# Fitting a helical minibinder to a DUF4440 protein

How can two helices cover a surface that mixes greasy side chains with polar ones, without burying a polar group that has no partner? That was the problem posed by a DUF4440 domain-containing protein from Burkholderiaceae, whose strands presented methionine, leucine and aromatic rings beside threonine and glutamine, with charges at the margins.

Target sequence: MQEDFQQAVEAIERVRCEATLGDDWTTLAQIFSNELAFVHSTGYVHDKIGYLDFLRTRVKTLRISRPASPTCKIMRGGVLVFGPIDQQMERRADAGIVNVSGWTTQLWTRNDNAWKLIHQQSTRRSE

Starting binder, 63 residues: SRLDEIENAAAFLRWFASEMLELIRDSDSPDERRAFIENYRIVREIYADKLARYRALIEEQEQ

Modelled complex:
Amino acid sequence: MQEDFQQAVEAIERVRCEATLGDDWTTLAQIFSNELAFVHSTGYVHDKIGYLDFLRTRVKTLRISRPASPTCKIMRGGVLVFGPIDQQMERRADAGIVNVSGWTTQLWTRNDNAWKLIHQQSTRRSE
Amino acid sequence: SRLDEIENAAAFLRWFASEMLELIRDSDSPDERRAFIENYRIVREIYADKLARYRALIEEQEQ
Repeated sequence: MQEDFQQAVEAIERVRCEATLGDDWTTLAQIFSNELAFVHSTGYVHDKIGYLDFLRTRVKTLRISRPASPTCKIMRGGVLVFGPIDQQMERRADAGIVNVSGWTTQLWTRNDNAWKLIHQQSTRRSE
Repeated sequence: SRLDEIENAAAFLRWFASEMLELIRDSDSPDERRAFIENYRIVREIYADKLARYRALIEEQEQ
């Protein structure tokens, strides 16, 4: 039961990363909860529409990798995912490259047999 | 998918904040602990905002 939730969330997180890399806004909109809060490492907070606009107009994500397997904590109806992430992005305005080494903290909820991301927070990671 | 989503999100974020306190207490990594502390503070703010919005929607419906 709990391992089924973990495997499902790991699969949908891979889909989220692939959709982000591929500019697949439709898939991202299906994955994001209408209550999404996306917290950037600067502390700025986007809701679902704001984050989709950010991805569409401000940055192109070039690469996402996770240097270690995330920790998952499972509860009835949801999963907490925490772990390190490396991202490379290109600013759409000037093609400048941004590399981020961070921690992501995610909350996934299950809604009518579909997993939805309701919270993602990025924090800068020191090496 | 309206008030229920907000109520569920608030409950889930409250649980999440509680889990962050455990992770902060148990972490041996300064980087991880710092990340958990930052997450804890922001999640509490988001949780408070979602609850306030939930209460406002209920009050509008009861008018």

All structures and outcomes here were computed, and none was checked by experiment. Each round made substitutions in the best binder so far, called the working design, and was compared with it.

## Polar contacts and their neighbours

Round 1 tried D31H+N39S. Binder D31 lay against target W103 and hydrogen-bonded to the S126 backbone, while binder N39 bonded to target T105 and touched Q121. Predicted binding moved downward. The variant could not be placed reliably on the target, so neither substitution could be singled out, and the starting binder was kept.

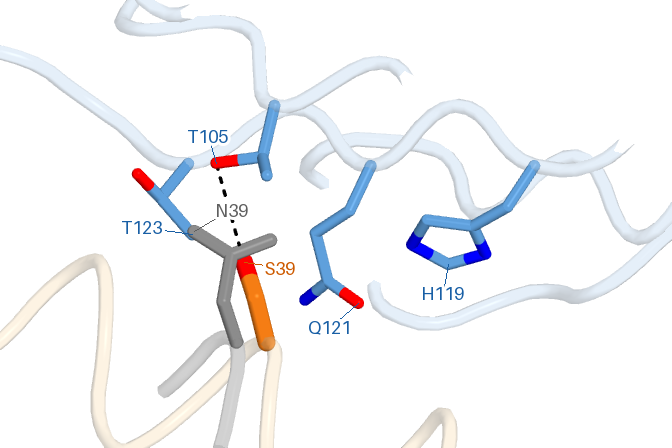
N39S near target T105, H119, Q121 and T123, with the old side chain gray, the new one orange and target residues blue. The close-ups each come from a single predicted structure, whose polar contacts are dashed; some don't hold up in repeat predictions, and the text doesn't count them.

Round 2 tried L13T+E38M+K50D. Binder L13 grazed target L107 and H119, E38 hydrogen-bonded to target Q121 and T123, and K50 formed a salt bridge with target E35. Versus the working design, this was probably a much weaker binder. No dependable structure emerged, although putting an acid opposite another acid was a plausible liability.

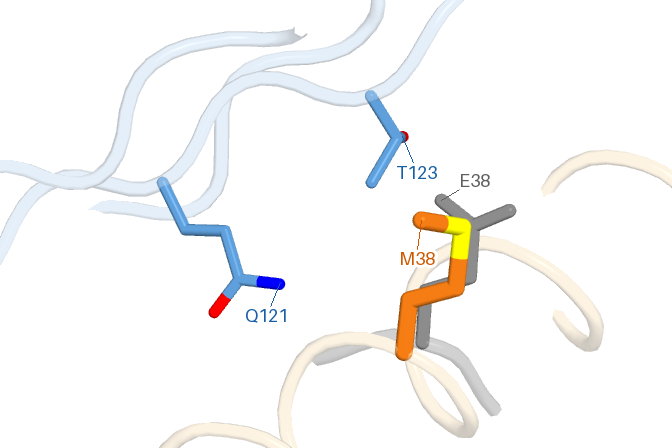
E38M beside target Q121 and T123.

Round 3 tried A9G+W15G+R34M. Binder A9 rested on target E35, while W15 and R34 had no lasting target contact. The combination was likely a setback. Its position on the target was uncertain, but glycine favors flexible backbones, and two of them may have loosened the first helix.

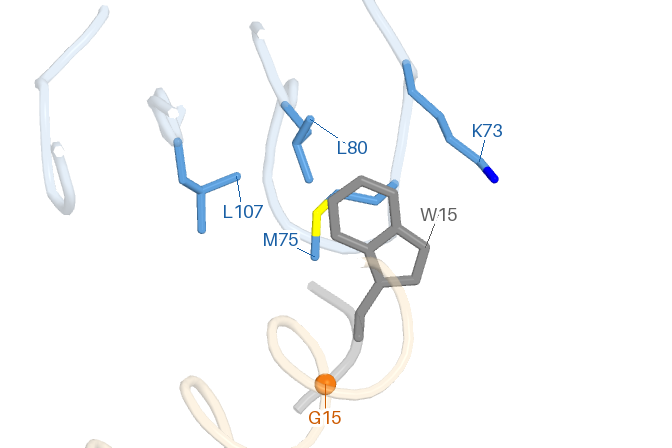
W15G near target K73, M75, L80 and L107.

Round 4 tried F36W+N39Y+I42M. Binder F36 met target F82, N39 bonded to target T105, and I42 leaned on target V39 and Q121. With these substitutions, modelled binding came out far weaker. There was no trustworthy complex to inspect, though bulkier or longer side chains along one helical face may have crowded the strands.

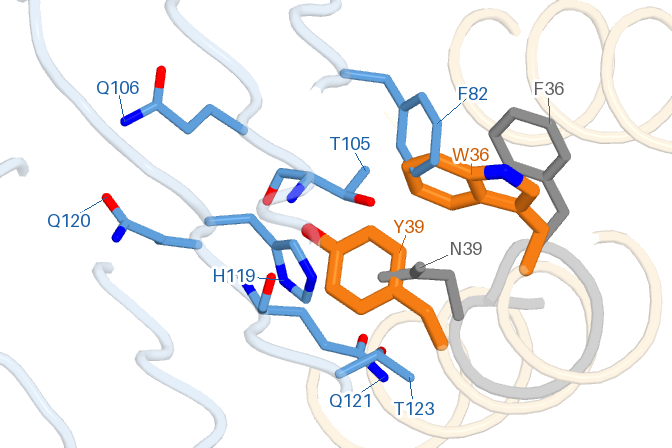
N39Y and F36W, overlaid on the earlier design's pose, near target F82, T105, Q121 and T123.

Round 5 tried E19D+F36I+K50E. Binder E19 and K50 formed salt bridges with target K73 and E35, respectively, and F36 touched target F82. Predicted binding fell steeply, and the binding arrangement was unresolved. As in round 2, an acid at binder position 50 may have repelled target E35, but its effect was not isolated.

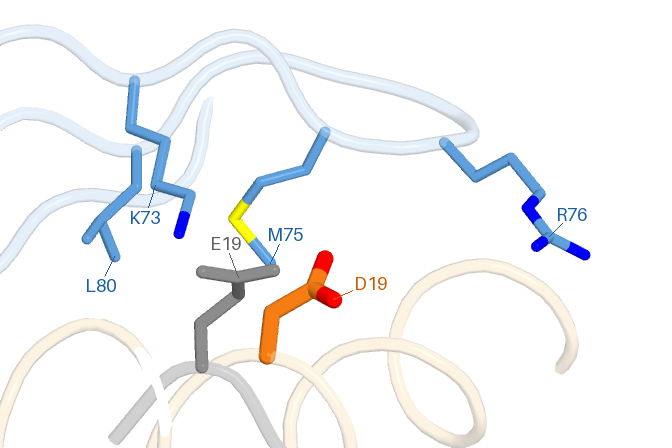
E19D near target K73, M75, R76 and L80.

## The first helix and the loop at target R76

Round 6 tried F12V+W15F. Binder F12 sat among target M75, G78, L107, T109 and I118, whereas W15 had no regular partner. This pair was probably a much stronger binder, and it became the working design. V12 touched target G77 and T109, F15 lay against target R76, and binder E38 exchanged its hydrogen bond to target T123 for packing. Smaller side chains may have let the helix settle against the loop, although the credit belonged to the pair.

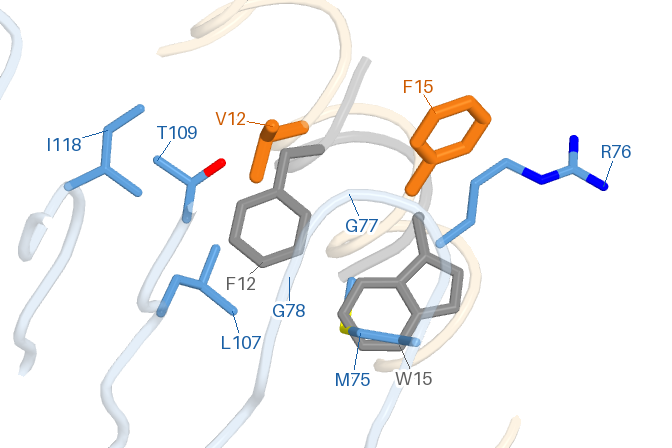
F12V and W15F near target M75, R76, G77, L107 and T109.

## The second helix along the strands

Round 7 tried E5Q+A35L. Binder E5 sat near the like-charged target E35, and binder A35 touched target F82, W103 and T123. The pair was likely a wash and was not kept. Q5 hydrogen-bonded to target N34, but L35 lost target F82, and binder R34 lost a bond it had by then made to the target R124 backbone. Relief of repulsion may have been offset by a poorer fit around the leucine.

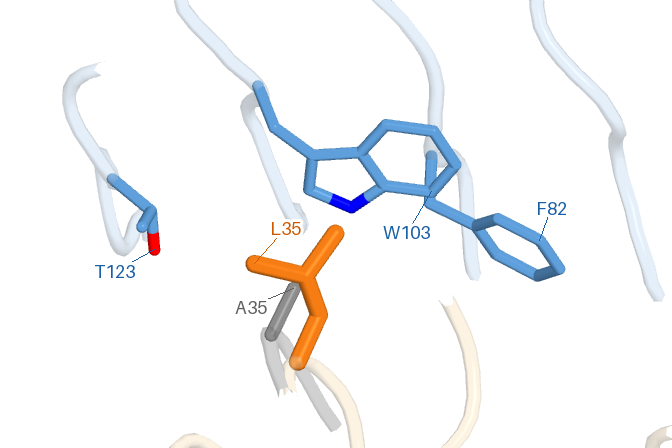
A35L beside target F82, W103 and T123.

Round 8 tried L23R+F36G+I46R. These binder positions touched target L80, F82 and A37, respectively. Computed binding came out far weaker than for the working design. R23 still reached target L80, and R46 added hydrogen bonds to target H119 and the E35 and I118 backbones, but G36 lost target F82. The new bonds evidently did not compensate, perhaps because burying charge and removing a ring were both costly.

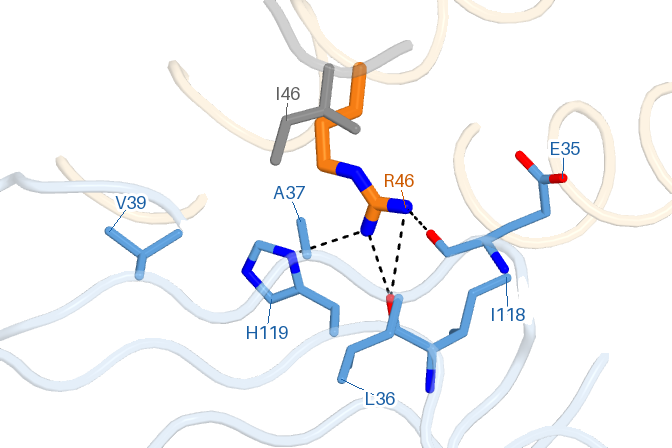
I46R near target E35, A37, I118 and H119.

Round 9 tried R34Y+F36R+I46L. Binder R34 bonded to the target R124 backbone, F36 met target F82, and I46 covered target A37. Predicted binding dropped sharply. With no reliable placement, the cause stayed open, though arginine may have been a poor replacement in an aromatic contact.

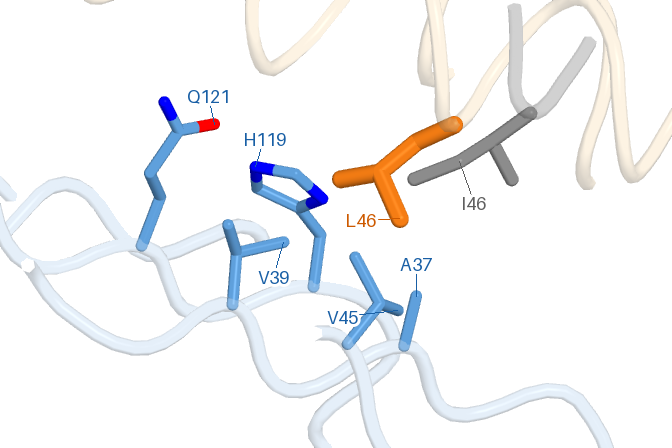
I46L, overlaid on the earlier design's pose, near target A37, V39 and H119.

Round 10 tried R34M+F36M+E38R. Binder R34 and F36 had those same partners, while E38 touched target T123 and bonded to Q121 through backbone. Versus the working design, the variant was probably much weaker. M36 kept target F82, but M34 had no steady partner and R38 only brushed target Q121. Lost polar contacts were a possible cause.

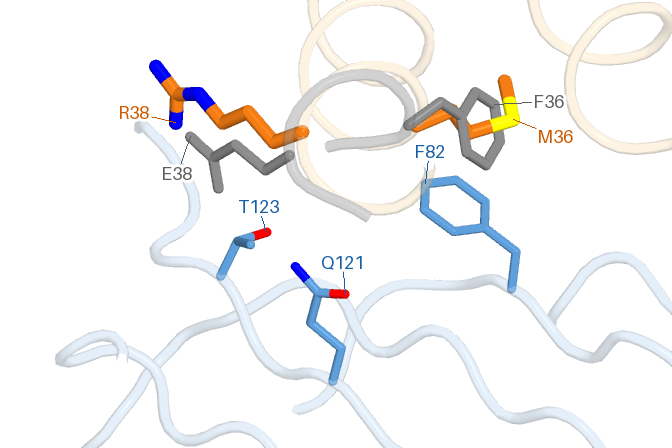
E38R and F36M near target F82, Q121 and T123.

Round 11 tried I42V alone, where the isoleucine rested on target V39 and Q121. This was likely an improvement and was carried forward. Valine kept both partners, so the contacts did not explain the gain. It may simply have fitted the space more easily, with the same branching and one carbon fewer.

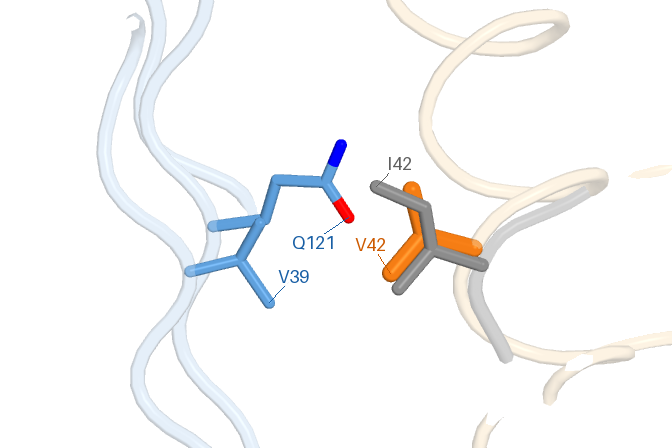
I42V against target V39 and Q121.

Round 12 tried E38R alone, at a glutamate lying against target T123. Modelled binding came out far weaker. R38 still touched T123, but on the other helix binder F16 lost target T105 and H119, and binder M20 lost T105, while V12 picked up target T109. The longer, oppositely charged side chain may have shifted the whole binder. This substitution could also have accounted for much of the loss in round 10.

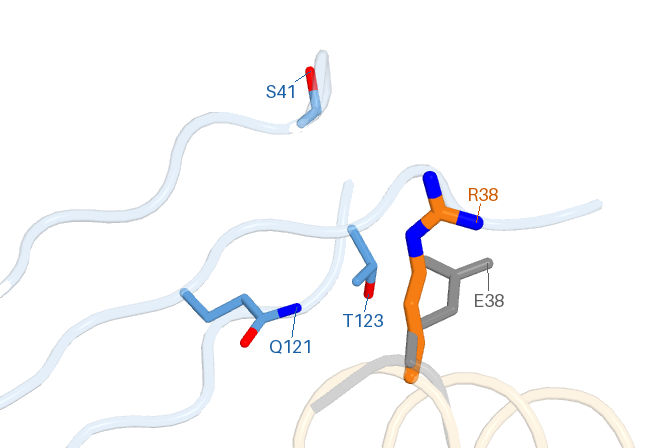
E38R near target S41, Q121 and T123.

## The nonpolar centre and its rim

Round 13 tried A9L+F16M+F36K. Binder A9 touched target E35, F16 spanned target M75, L80, T105, L107 and H119, and F36 met target F82. Predicted binding went steeply downward. L9 lost its contact, M16 kept only target L80 and L107, and K36 stayed against F82. The salt bridge from binder E19 to target K73 also disappeared. A flexible methionine may have covered the centre less well than a flat ring.

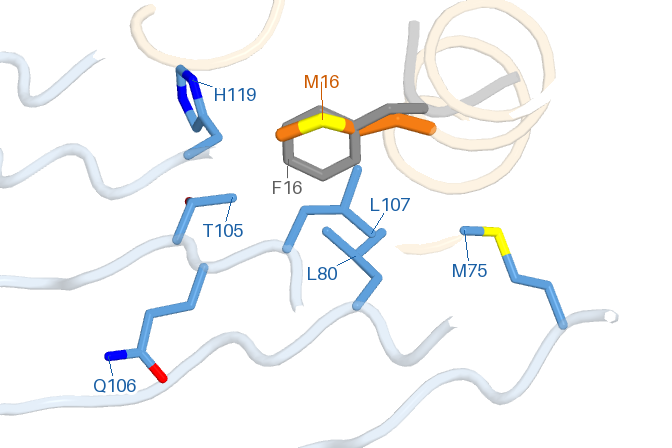
F16M among target M75, L80, T105, L107 and H119.

Round 14 tried D31N. The aspartate lay against target W103 and S126 and hydrogen-bonded to both. The asparagine variant was probably the weaker binder. Only the bond to the S126 backbone survived. Because the two side chains were so similar in size, the result suggested that the site preferred a carboxylate, which can accept hydrogen bonds at both oxygens.

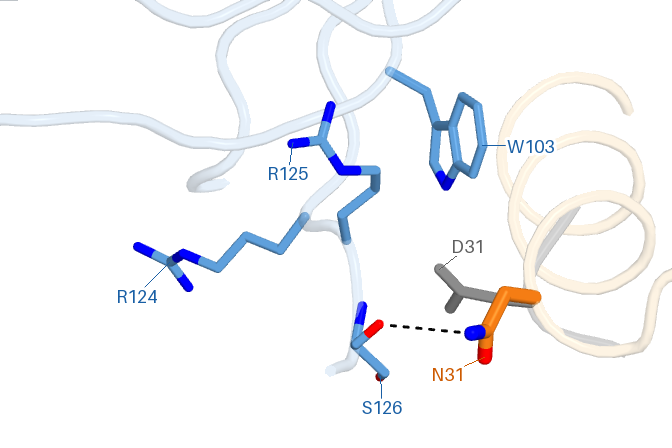
D31N near target W103, R124, R125 and S126.

Round 15 tried F16Y+N39Q+R53F. Binder F16 filled the central patch, N39 bonded to target T105, and R53 paired with target E35. The combination was likely a major setback. Q39 bonded to target T105, T123 and the W103 backbone, but Y16 retained only target H119 and F53 lost the salt bridge. The tyrosine hydroxyl may have been hard to accommodate among nonpolar neighbours.

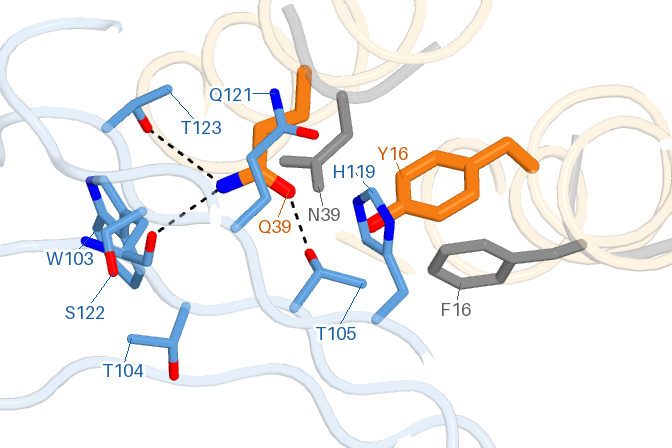
N39Q and F16Y near target W103, T105, H119, Q121 and T123.

Round 16 tried E19L. The glutamate formed a salt bridge with target K73 and touched M75. Computed binding came out about equal, so the glutamate stayed. L19 nestled against target M75 and L80, while binder E22 also lost its salt bridge to K73. Extra nonpolar packing seemed to balance the lost charge pairing.

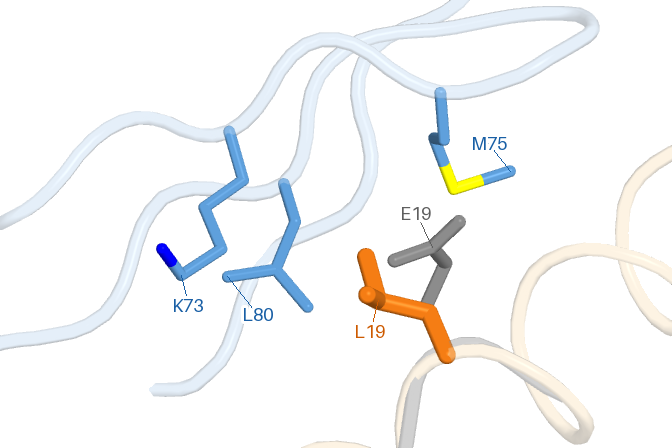
E19L near target K73, M75 and L80.

## The flanks of the second helix

Round 17 tried E32D+I46L. Binder E32 lay across target F82 and W103, and I46 covered target A37. Predicted binding declined sharply, and no convincing complex was obtained. Either the shorter acid or the differently branched leucine could have spoiled the fit. I46L had also appeared in round 9, but it was never tested alone.

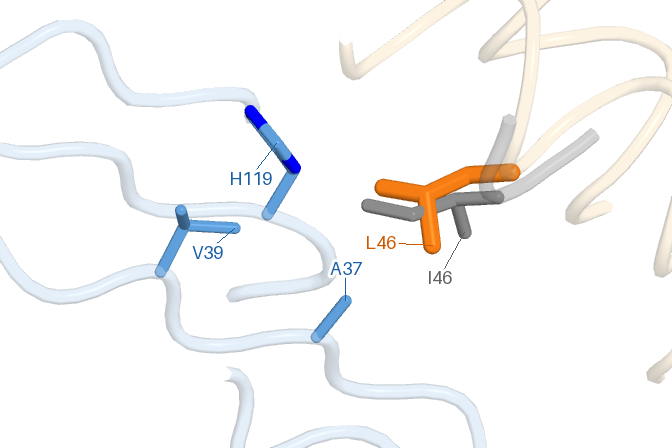
I46L near target A37, V39 and H119.

Round 18 tried S27T+V43A+I58K. Binder V43 touched target H119, whereas S27, in the connecting loop, and I58 stayed clear of the target. This was probably the stronger binder, and all three substitutions were kept. None of the new residues made a steady target contact, and binder L23 lost target L80, so contacts offered no explanation. Alanine's preference for helices, or lysine's for solvent, may have helped the binder hold its shape.

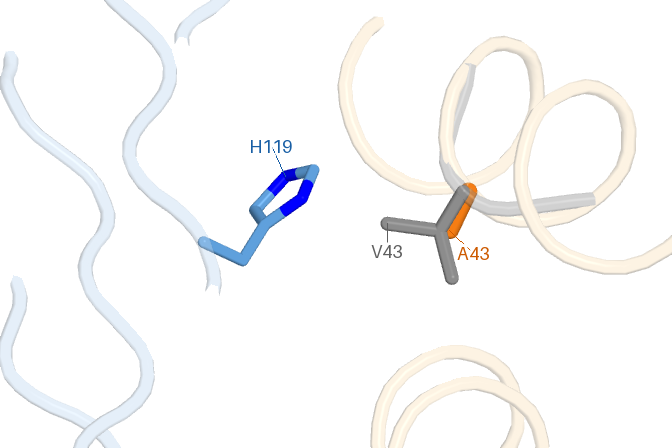
V43A beside target H119.

Round 19 tried I6L+N39G+V42I. Binder I6 skimmed target E35, N39 bonded to target T105, and V42 touched target V39 and Q121. The combination was likely a wash and was not adopted. L6 remained marginal, G39 lost the hydrogen bond, and I42 kept only target V39. Elsewhere, binder L13 gained target H119 and L23 regained L80, while M20 lost L80. Repacking may have compensated, and the N39 bond appeared dispensable in this setting.

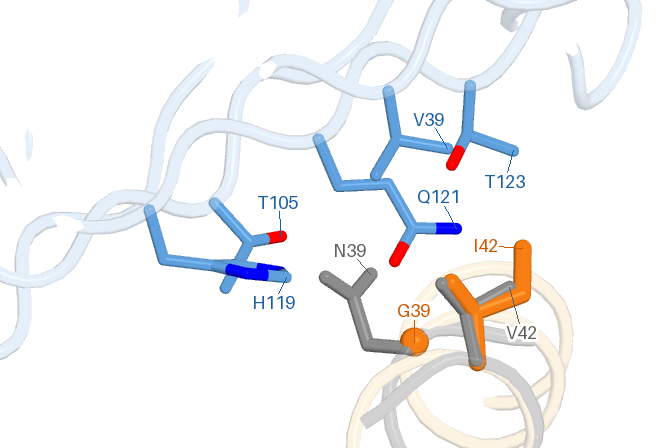
N39G and V42I near target V39, T105, H119, Q121 and T123.

## The whole interface

The best design came from round 18 and carried F12V+W15F+S27T+I42V+V43A+I58K. It was predicted to bind far more strongly than the starting binder, with a confidently modelled interface.

Final sequence: SRLDEIENAAAVLRFFASEMLELIRDTDSPDERRAFIENYRVAREIYADKLARYRALKEEQEQ

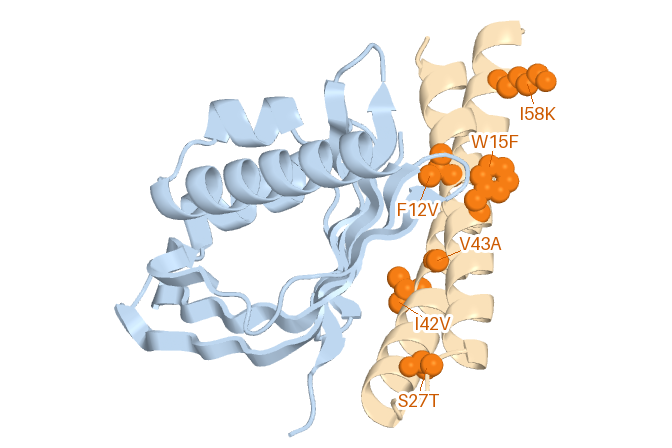
The final complex, with the target pale blue, the binder pale orange and side chains that differ from the start as orange spheres.

On the first helix, the predictions favored a compact V12 together with an aromatic F15 beside the target's R76 and G77 loop. Binder F16 covered the patch around target M75, L80 and L107, supported by M20. Position 19 accepted either an acid for target K73 or a leucine for nonpolar packing.

On the second helix, the clearest predicted preferences came from single substitutions: aspartate over asparagine at 31, facing target W103 and S126; glutamate over arginine at 38, beside target T123; and valine over isoleucine at 42, against target V39. The predictions also favored keeping binder F36 against target F82, I46 over target A37, and positive K50 and R53 near target E35. Those positions, like F16, were only changed in combinations, so their individual importance remained an inference.

Overall, the predictions favored a close fit over added bulk or extra hydrogen bonds. They argued against arginine at binder position 38 and, less directly, against acids facing target E35, large side chains at binder position 39, and replacing the phenylalanines at 16 and 36.